Single mutations in a nanobody designed against a YlxR domain protein

The target was a YlxR domain-containing protein from Lachnospiraceae.

Target sequence: MAKKIPMRQCIGCGEMKSKKEMIRVLRTDEQGIILDATGRKNGRGAYICPDPECMRKARKSRGLDRAFKMPVPDEIYDSLTKEIEVFE

Starting nanobody, numbered sequentially along the chain: DVQLVESGGGLVQPGGSLRLSCAYSGSTDSINALDWYRQAPGKERELVAGIMTDIGTGADSTNYADSVKGRFTISRDSAKNTVYLQMNSLKPEDTAVYYCNAMVAEDDYIDGYWGQGTQVTVSS

All structures and outcomes were computed rather than measured, with each effect reflecting how a predicted interface scored.

The N101D variant, altered in CDR3, scored far below the starting design. Binder Asn101 had formed a hydrogen bond with target Gln9, whereas with aspartate the complex could not be modelled with confidence. The two side chains are similar in shape, so the lost amide donor or the added charge was probably responsible.

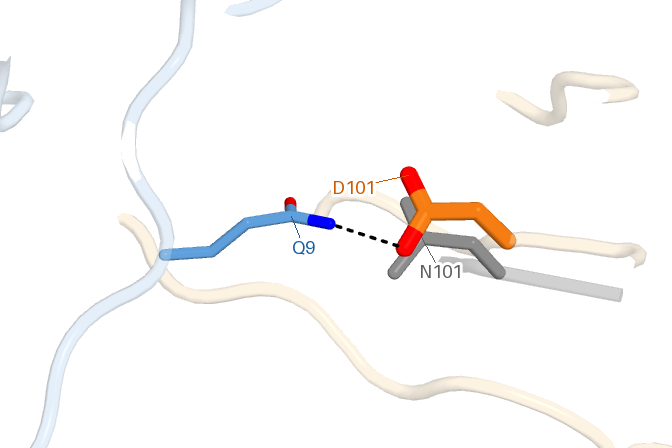
N101D beside target Gln9, with the old side chain in gray, the new one in orange and the target in blue. Dashes in these pictures mark polar contacts in a single prediction; the description keeps to bonds found in a majority of the models.

G112P, also in CDR3, scored far below the starting design and gave no reliable pose. Binder Gly112 had only grazed target Gln9 and Met16. Proline adds bulk, restricts the backbone and removes its amide hydrogen, any of which may have disturbed the loop.

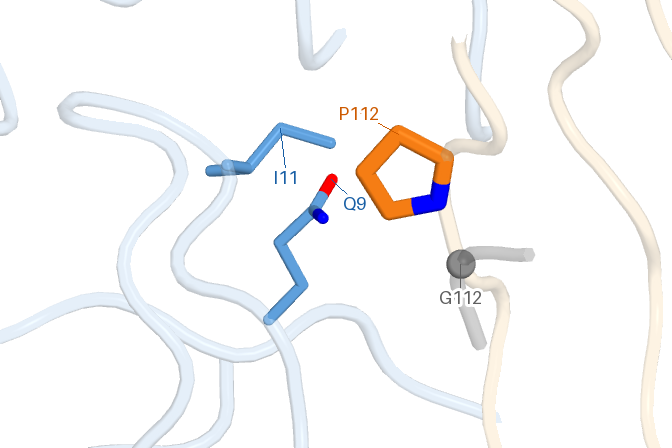
G112P with target Gln9 and Ile11.

With I110L, the score again fell far below the starting design. In CDR3, Ile110 had rested against target Arg44, Ala46 and Ala67 and shared a backbone hydrogen bond with Gly45. Leucine, equally hydrophobic but branched one carbon further out, left the placement of the binder uncertain, suggesting that this site depended on exact shape.

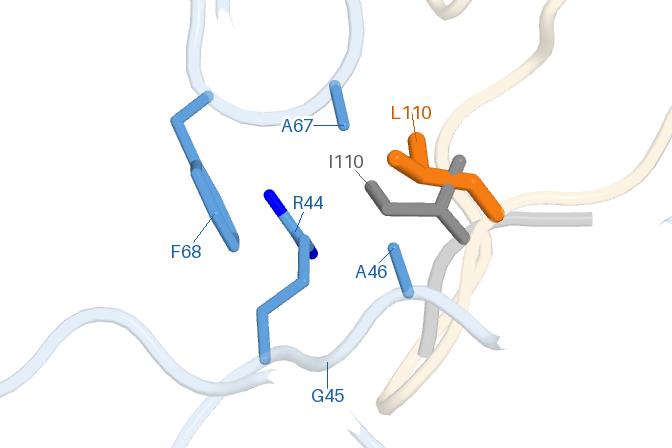
I110L among target Arg44, Gly45, Ala46, Ala67 and Phe68.

In CDR1, A33V scored far below the starting design. The methyl group of binder Ala33 had lain against target Arg66, and no dependable complex emerged with valine. Its two extra methyl groups may have been too much for the space beside the arginine.

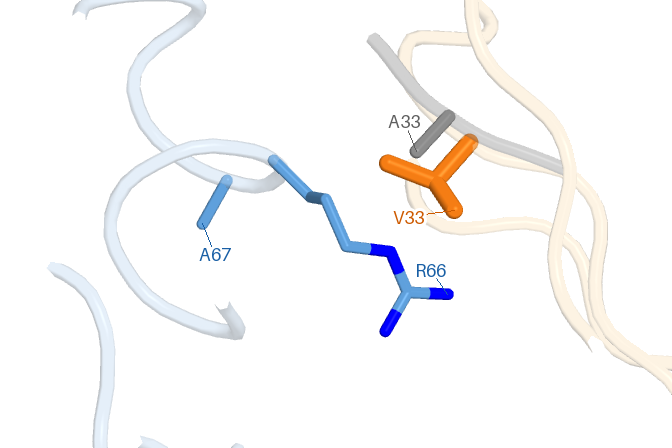
A33V next to target Arg66 and Ala67.

The CDR3 mutation D111N scored above the starting design and became the parent sequence, the basis for subsequent variants. Binder Asp111 had made only glancing contact with target Met7, Arg8, Gln9 and Met16. Asn111 hydrogen-bonded to the backbone of Met7 and Gln9 and packed against Arg8, while the backbone of binder Asp107 gained a hydrogen bond to target Arg44. Unlike a carboxylate, an amide can donate as well as accept hydrogen bonds, which probably suited the backbone of this target strand.

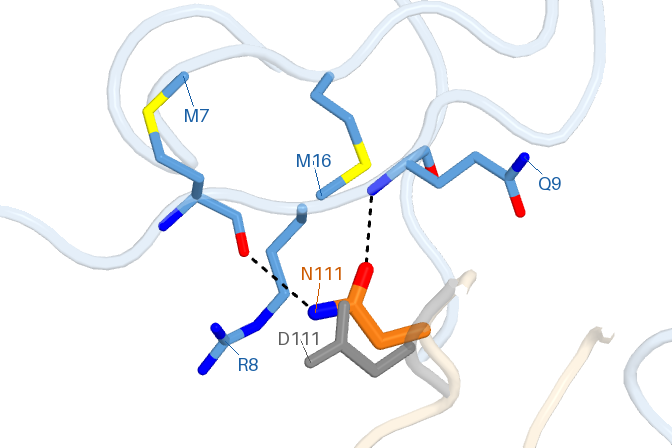
D111N alongside target Met7, Arg8, Gln9 and Met16.

D107E scored level with the parent sequence and was not retained. Both residues at this CDR3 position bonded to target Arg44 through their backbone, so a longer acidic side chain apparently made little difference.

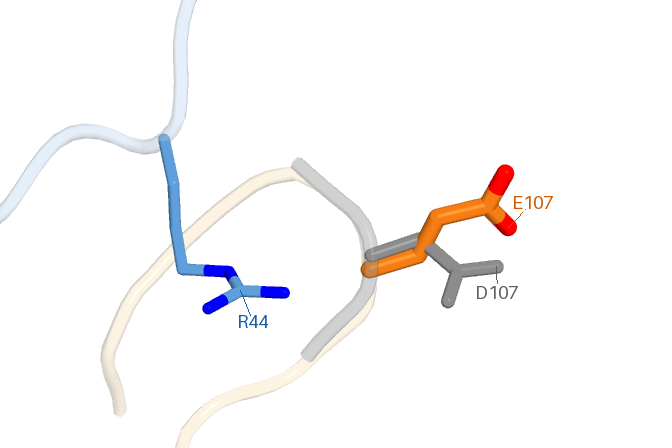
D107E near target Arg44.

In CDR2, G56E left the score essentially unchanged and was set aside. Neither glycine nor glutamate made a consistent contact with the target. The hydrogen bond from binder Asp107 to target Arg44 disappeared without evident cost.

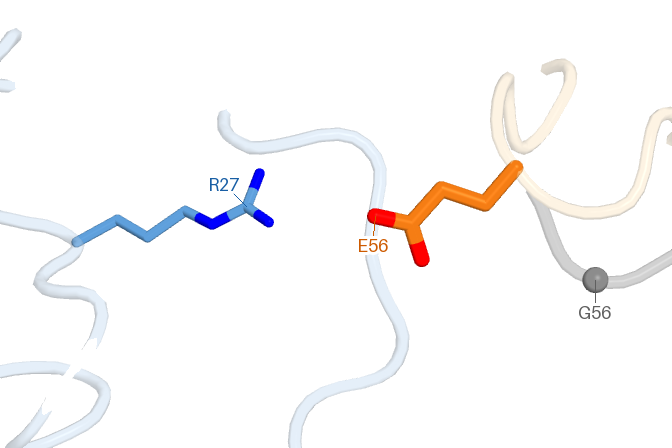
G56E and target Arg27, with the old binder superposed on the new pose.

The A33S variant scored above the parent sequence and replaced it, carrying D111N forward. Serine lay against target Arg66 just as alanine had. Around it, binder Asp35 gained packing against Arg66, binder Asn63 against target Arg62, and binder Ile110 against target Phe68, while binder Met52 lost its contact with Arg66. Together with the valine result, this suggested room for a small polar group but not a branched hydrophobic one. The benefit may have come from the way neighbouring residues settled.

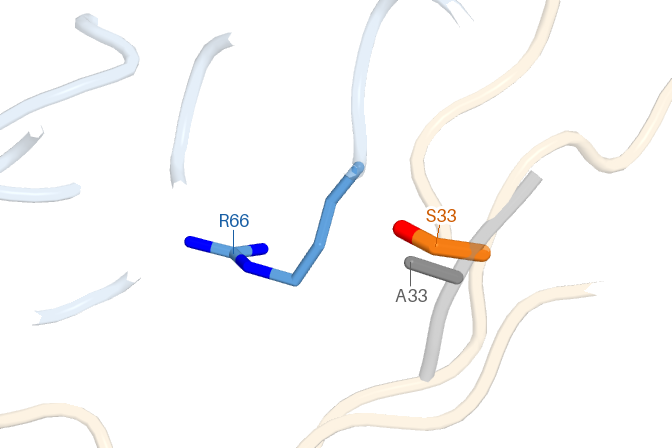
A33S beside target Arg66.

D54I, in CDR2, scored about the same as the parent sequence and was not kept. Both side chains merely brushed target Lys69 and Pro71, so the hydrophobic replacement apparently found little surface to cover. Elsewhere, binder Met52 took over from Met103 in packing against target Arg66, and a backbone hydrogen bond that binder Gly112 had by then formed with target Gln9 was lost.

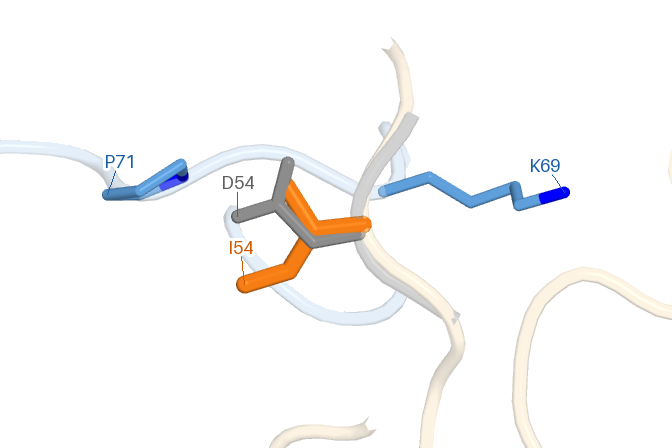
D54I near target Lys69 and Pro71.

N32W put the score far below the parent sequence. In CDR1, Asn32 had hydrogen-bonded to the backbone of target Ala67 and leaned on Lys69. Tryptophan spread over Arg44, Ala67, Phe68 and Lys69 but did not make that bond, and the binder's Met103 and Gly112 lost their respective contacts with target Arg66 and Gln9. Broader contact seemed a poor substitute for a well-placed polar interaction.

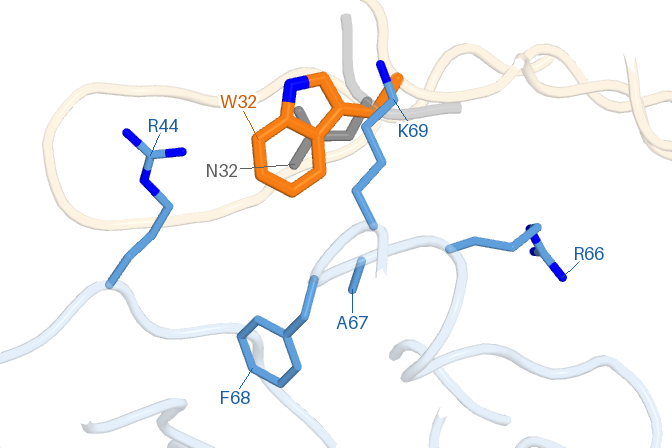
N32W among target Arg44, Arg66, Ala67, Phe68 and Lys69.

The N111W variant also scored far below the parent sequence. Tryptophan still lay against target Arg8 but gave up the asparagine's hydrogen bonds to the backbone of Met7 and Gln9. Backbone bonds from binder Glu106 to target Arg44 and from binder Gly112 to target Gln9 were lost too. New contacts of binder Tyr109 with target Tyr47 and binder Trp114 with target Gln9 did not compensate, consistent with a need for a compact amide at position 111.

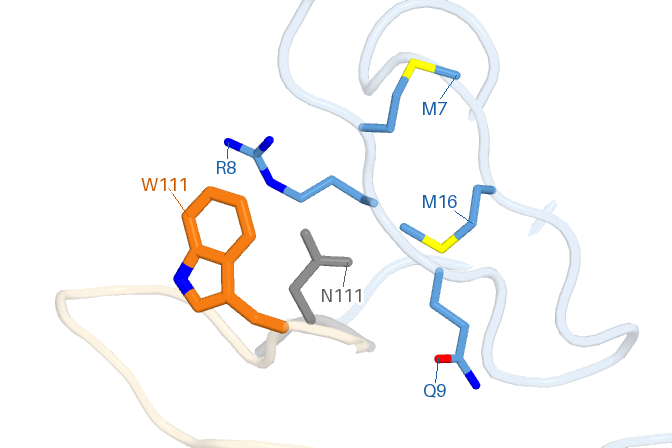
N111W with target Met7, Arg8, Gln9 and Met16.

For Y109L, in CDR3, the score matched that of the parent sequence, which was retained. Leucine preserved the tyrosine's packing against target Arg8 and also reached Tyr47, so the aromatic ring seemed dispensable. Gains and losses elsewhere appeared to balance: among them, binder Trp114 bonded to target Gln9, while binder Met103 stopped packing against target Arg66 and Ala67.

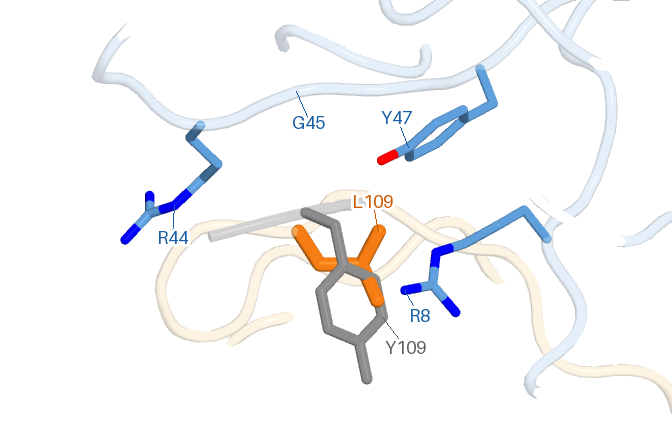
Y109L with target Arg8, Arg44, Gly45 and Tyr47.

The neighbouring mutation D108Q scored on a par with the parent sequence and was not adopted. Binder Asp108 had shared a backbone hydrogen bond with target Gly45, whereas glutamine only skimmed Arg24, Gly43, Arg44 and Gly45. Target Gln9 exchanged its bond with binder Gly112 for one with Trp114. Neither the charge at position 108 nor its backbone bond appeared essential.

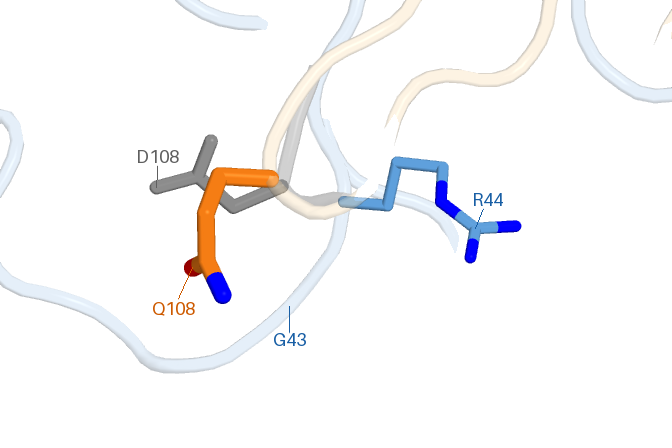
D108Q near target Gly43 and Arg44.

G112F scored far below the parent sequence. Phenylalanine packed against target Gln9 in place of the glycine's backbone hydrogen bond. Binder Asn101 also lost its bond to Gln9, binder Asp108 its bond to target Gly45, and binder Ile110 its contact with target Phe68, despite some new contacts at target Arg66 and Ile11. Since the Gly112 bond had been lost without penalty in other variants, the likelier cause, which would also fit proline, was that CDR3 needed the small size or flexibility of glycine here.

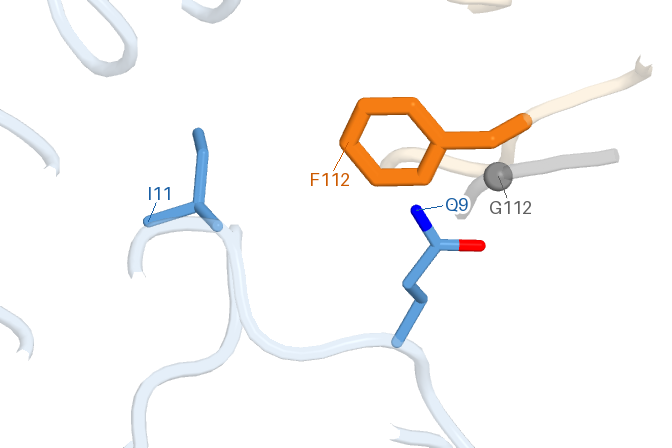
G112F beside target Gln9 and Ile11.

With N32M, the variant scored far below the parent sequence. Methionine kept the contact with target Lys69 but could not reproduce the asparagine's hydrogen bond to the backbone of Ala67. A flexible side chain had now fared as poorly as the bulky tryptophan, which pointed to the missing bond as a common cause.

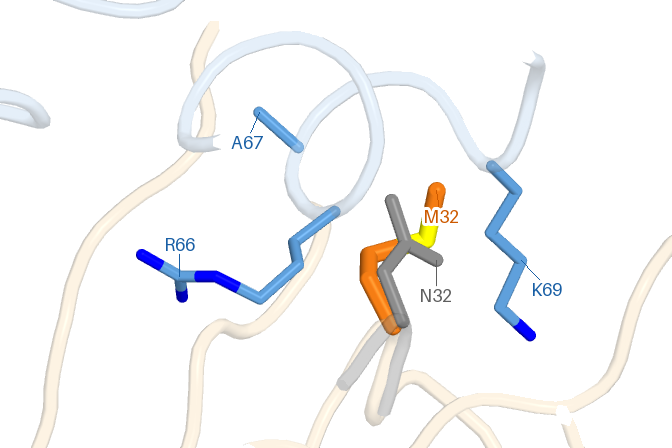
N32M with target Arg66, Ala67 and Lys69.

N111P likewise gave a score far below the parent sequence. Proline made no lasting contact with the target, forfeiting the bonds to Met7 and Gln9 and the packing against Arg8, and adjacent binder Gly112 lost its bond to Gln9. Of the four residues examined at position 111, only asparagine bonded to the backbone of this strand, a plausible reason for its advantage.

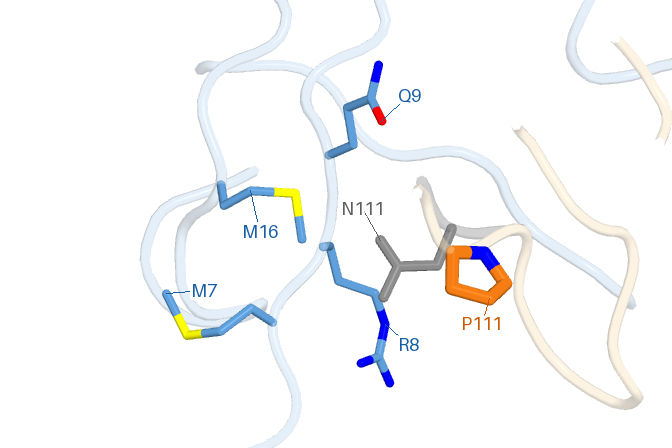
N111P alongside target Met7, Arg8, Gln9 and Met16.

D35V, in CDR1, scored below the parent sequence, though by a smaller margin. Binder Asp35 had both packed against target Arg66 and formed a salt bridge with it, and valine kept only the packing. Added contacts of binder Met52 with target Arg66 and binder Met103 with target Ile11 did not offset the change, suggesting that the charge pairing mattered.

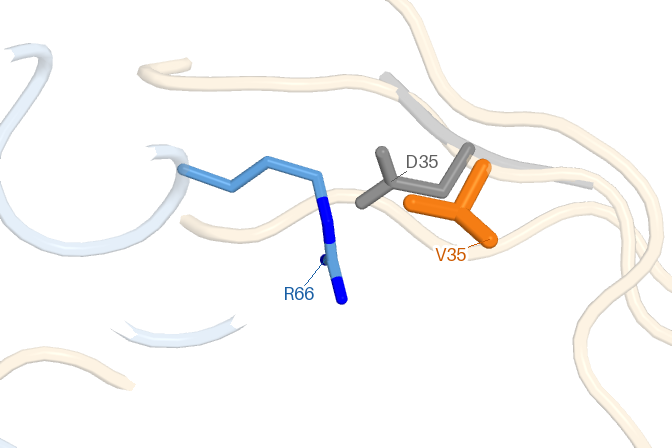
D35V next to target Arg66.

The CDR2 mutation M52F scored above the parent sequence and was retained. Binder Met52 had lain against target Asp65, Lys69 and Met70, and phenylalanine covered all three together with Arg66. Methionine had touched Arg66 in some models and not in others, so the broad, rigid ring probably covered this surface more completely, including the nonpolar parts of the arginine and lysine side chains.

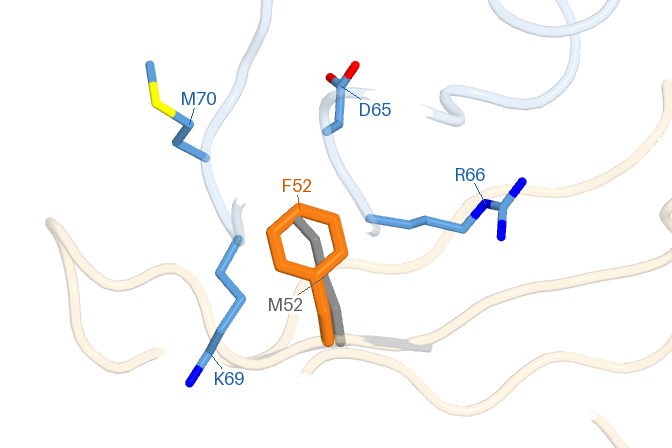
M52F among target Asp65, Arg66, Lys69 and Met70.

The best design combined D111N, A33S and M52F. It scored far above the starting nanobody, and its interface was predicted with confidence.

Final sequence: DVQLVESGGGLVQPGGSLRLSCAYSGSTDSINSLDWYRQAPGKERELVAGIFTDIGTGADSTNYADSVKGRFTISRDSAKNTVYLQMNSLKPEDTAVYYCNAMVAEDDYINGYWGQGTQVTVSS

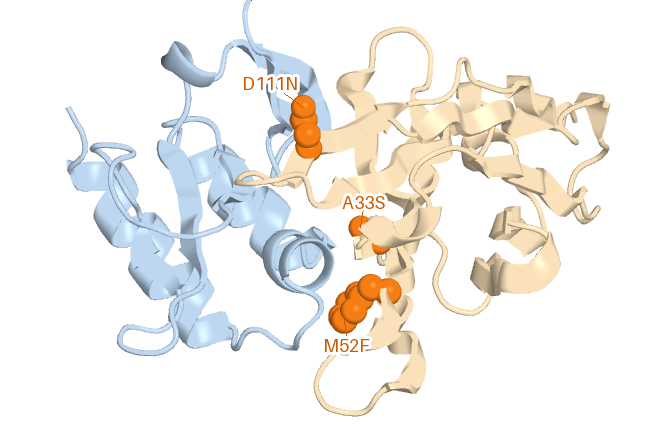
The whole final complex, with the target in pale blue, the binder in pale orange and side chains that differ from the start as orange spheres.

Overall, the predictions favored a binder that engaged two regions of the target. Along the strand from target Met7 to Gln9, they favored neutral amides able to form hydrogen bonds, at binder positions 101 and 111, with glycine at 112. Binder Ile110 linked target Arg44 and Gly45 to Ala67 and Phe68, and even leucine was a poor replacement. Around target Asp65 to Met70, the preferred binder residues were asparagine at 32 to bond with the Ala67 backbone, a small serine at 33, aspartate at 35 to pair with Arg66, and phenylalanine at 52 to cover the adjoining surface. Framework contacts, including a salt bridge from binder Glu44 to target Lys57, completed the modelled interface but were not tested by mutation.

Binder positions 54, 56, 107, 108 and 109 each tolerated the one substitution tried, without benefit. The predictions disfavored aspartate in place of either CDR3 amide, proline or a large aromatic residue at 111 or 112, and valine at 33. They also disfavored trading a specific hydrogen bond or salt bridge for hydrophobic contact. Added bulk helped only at position 52, where it extended packing that was already present.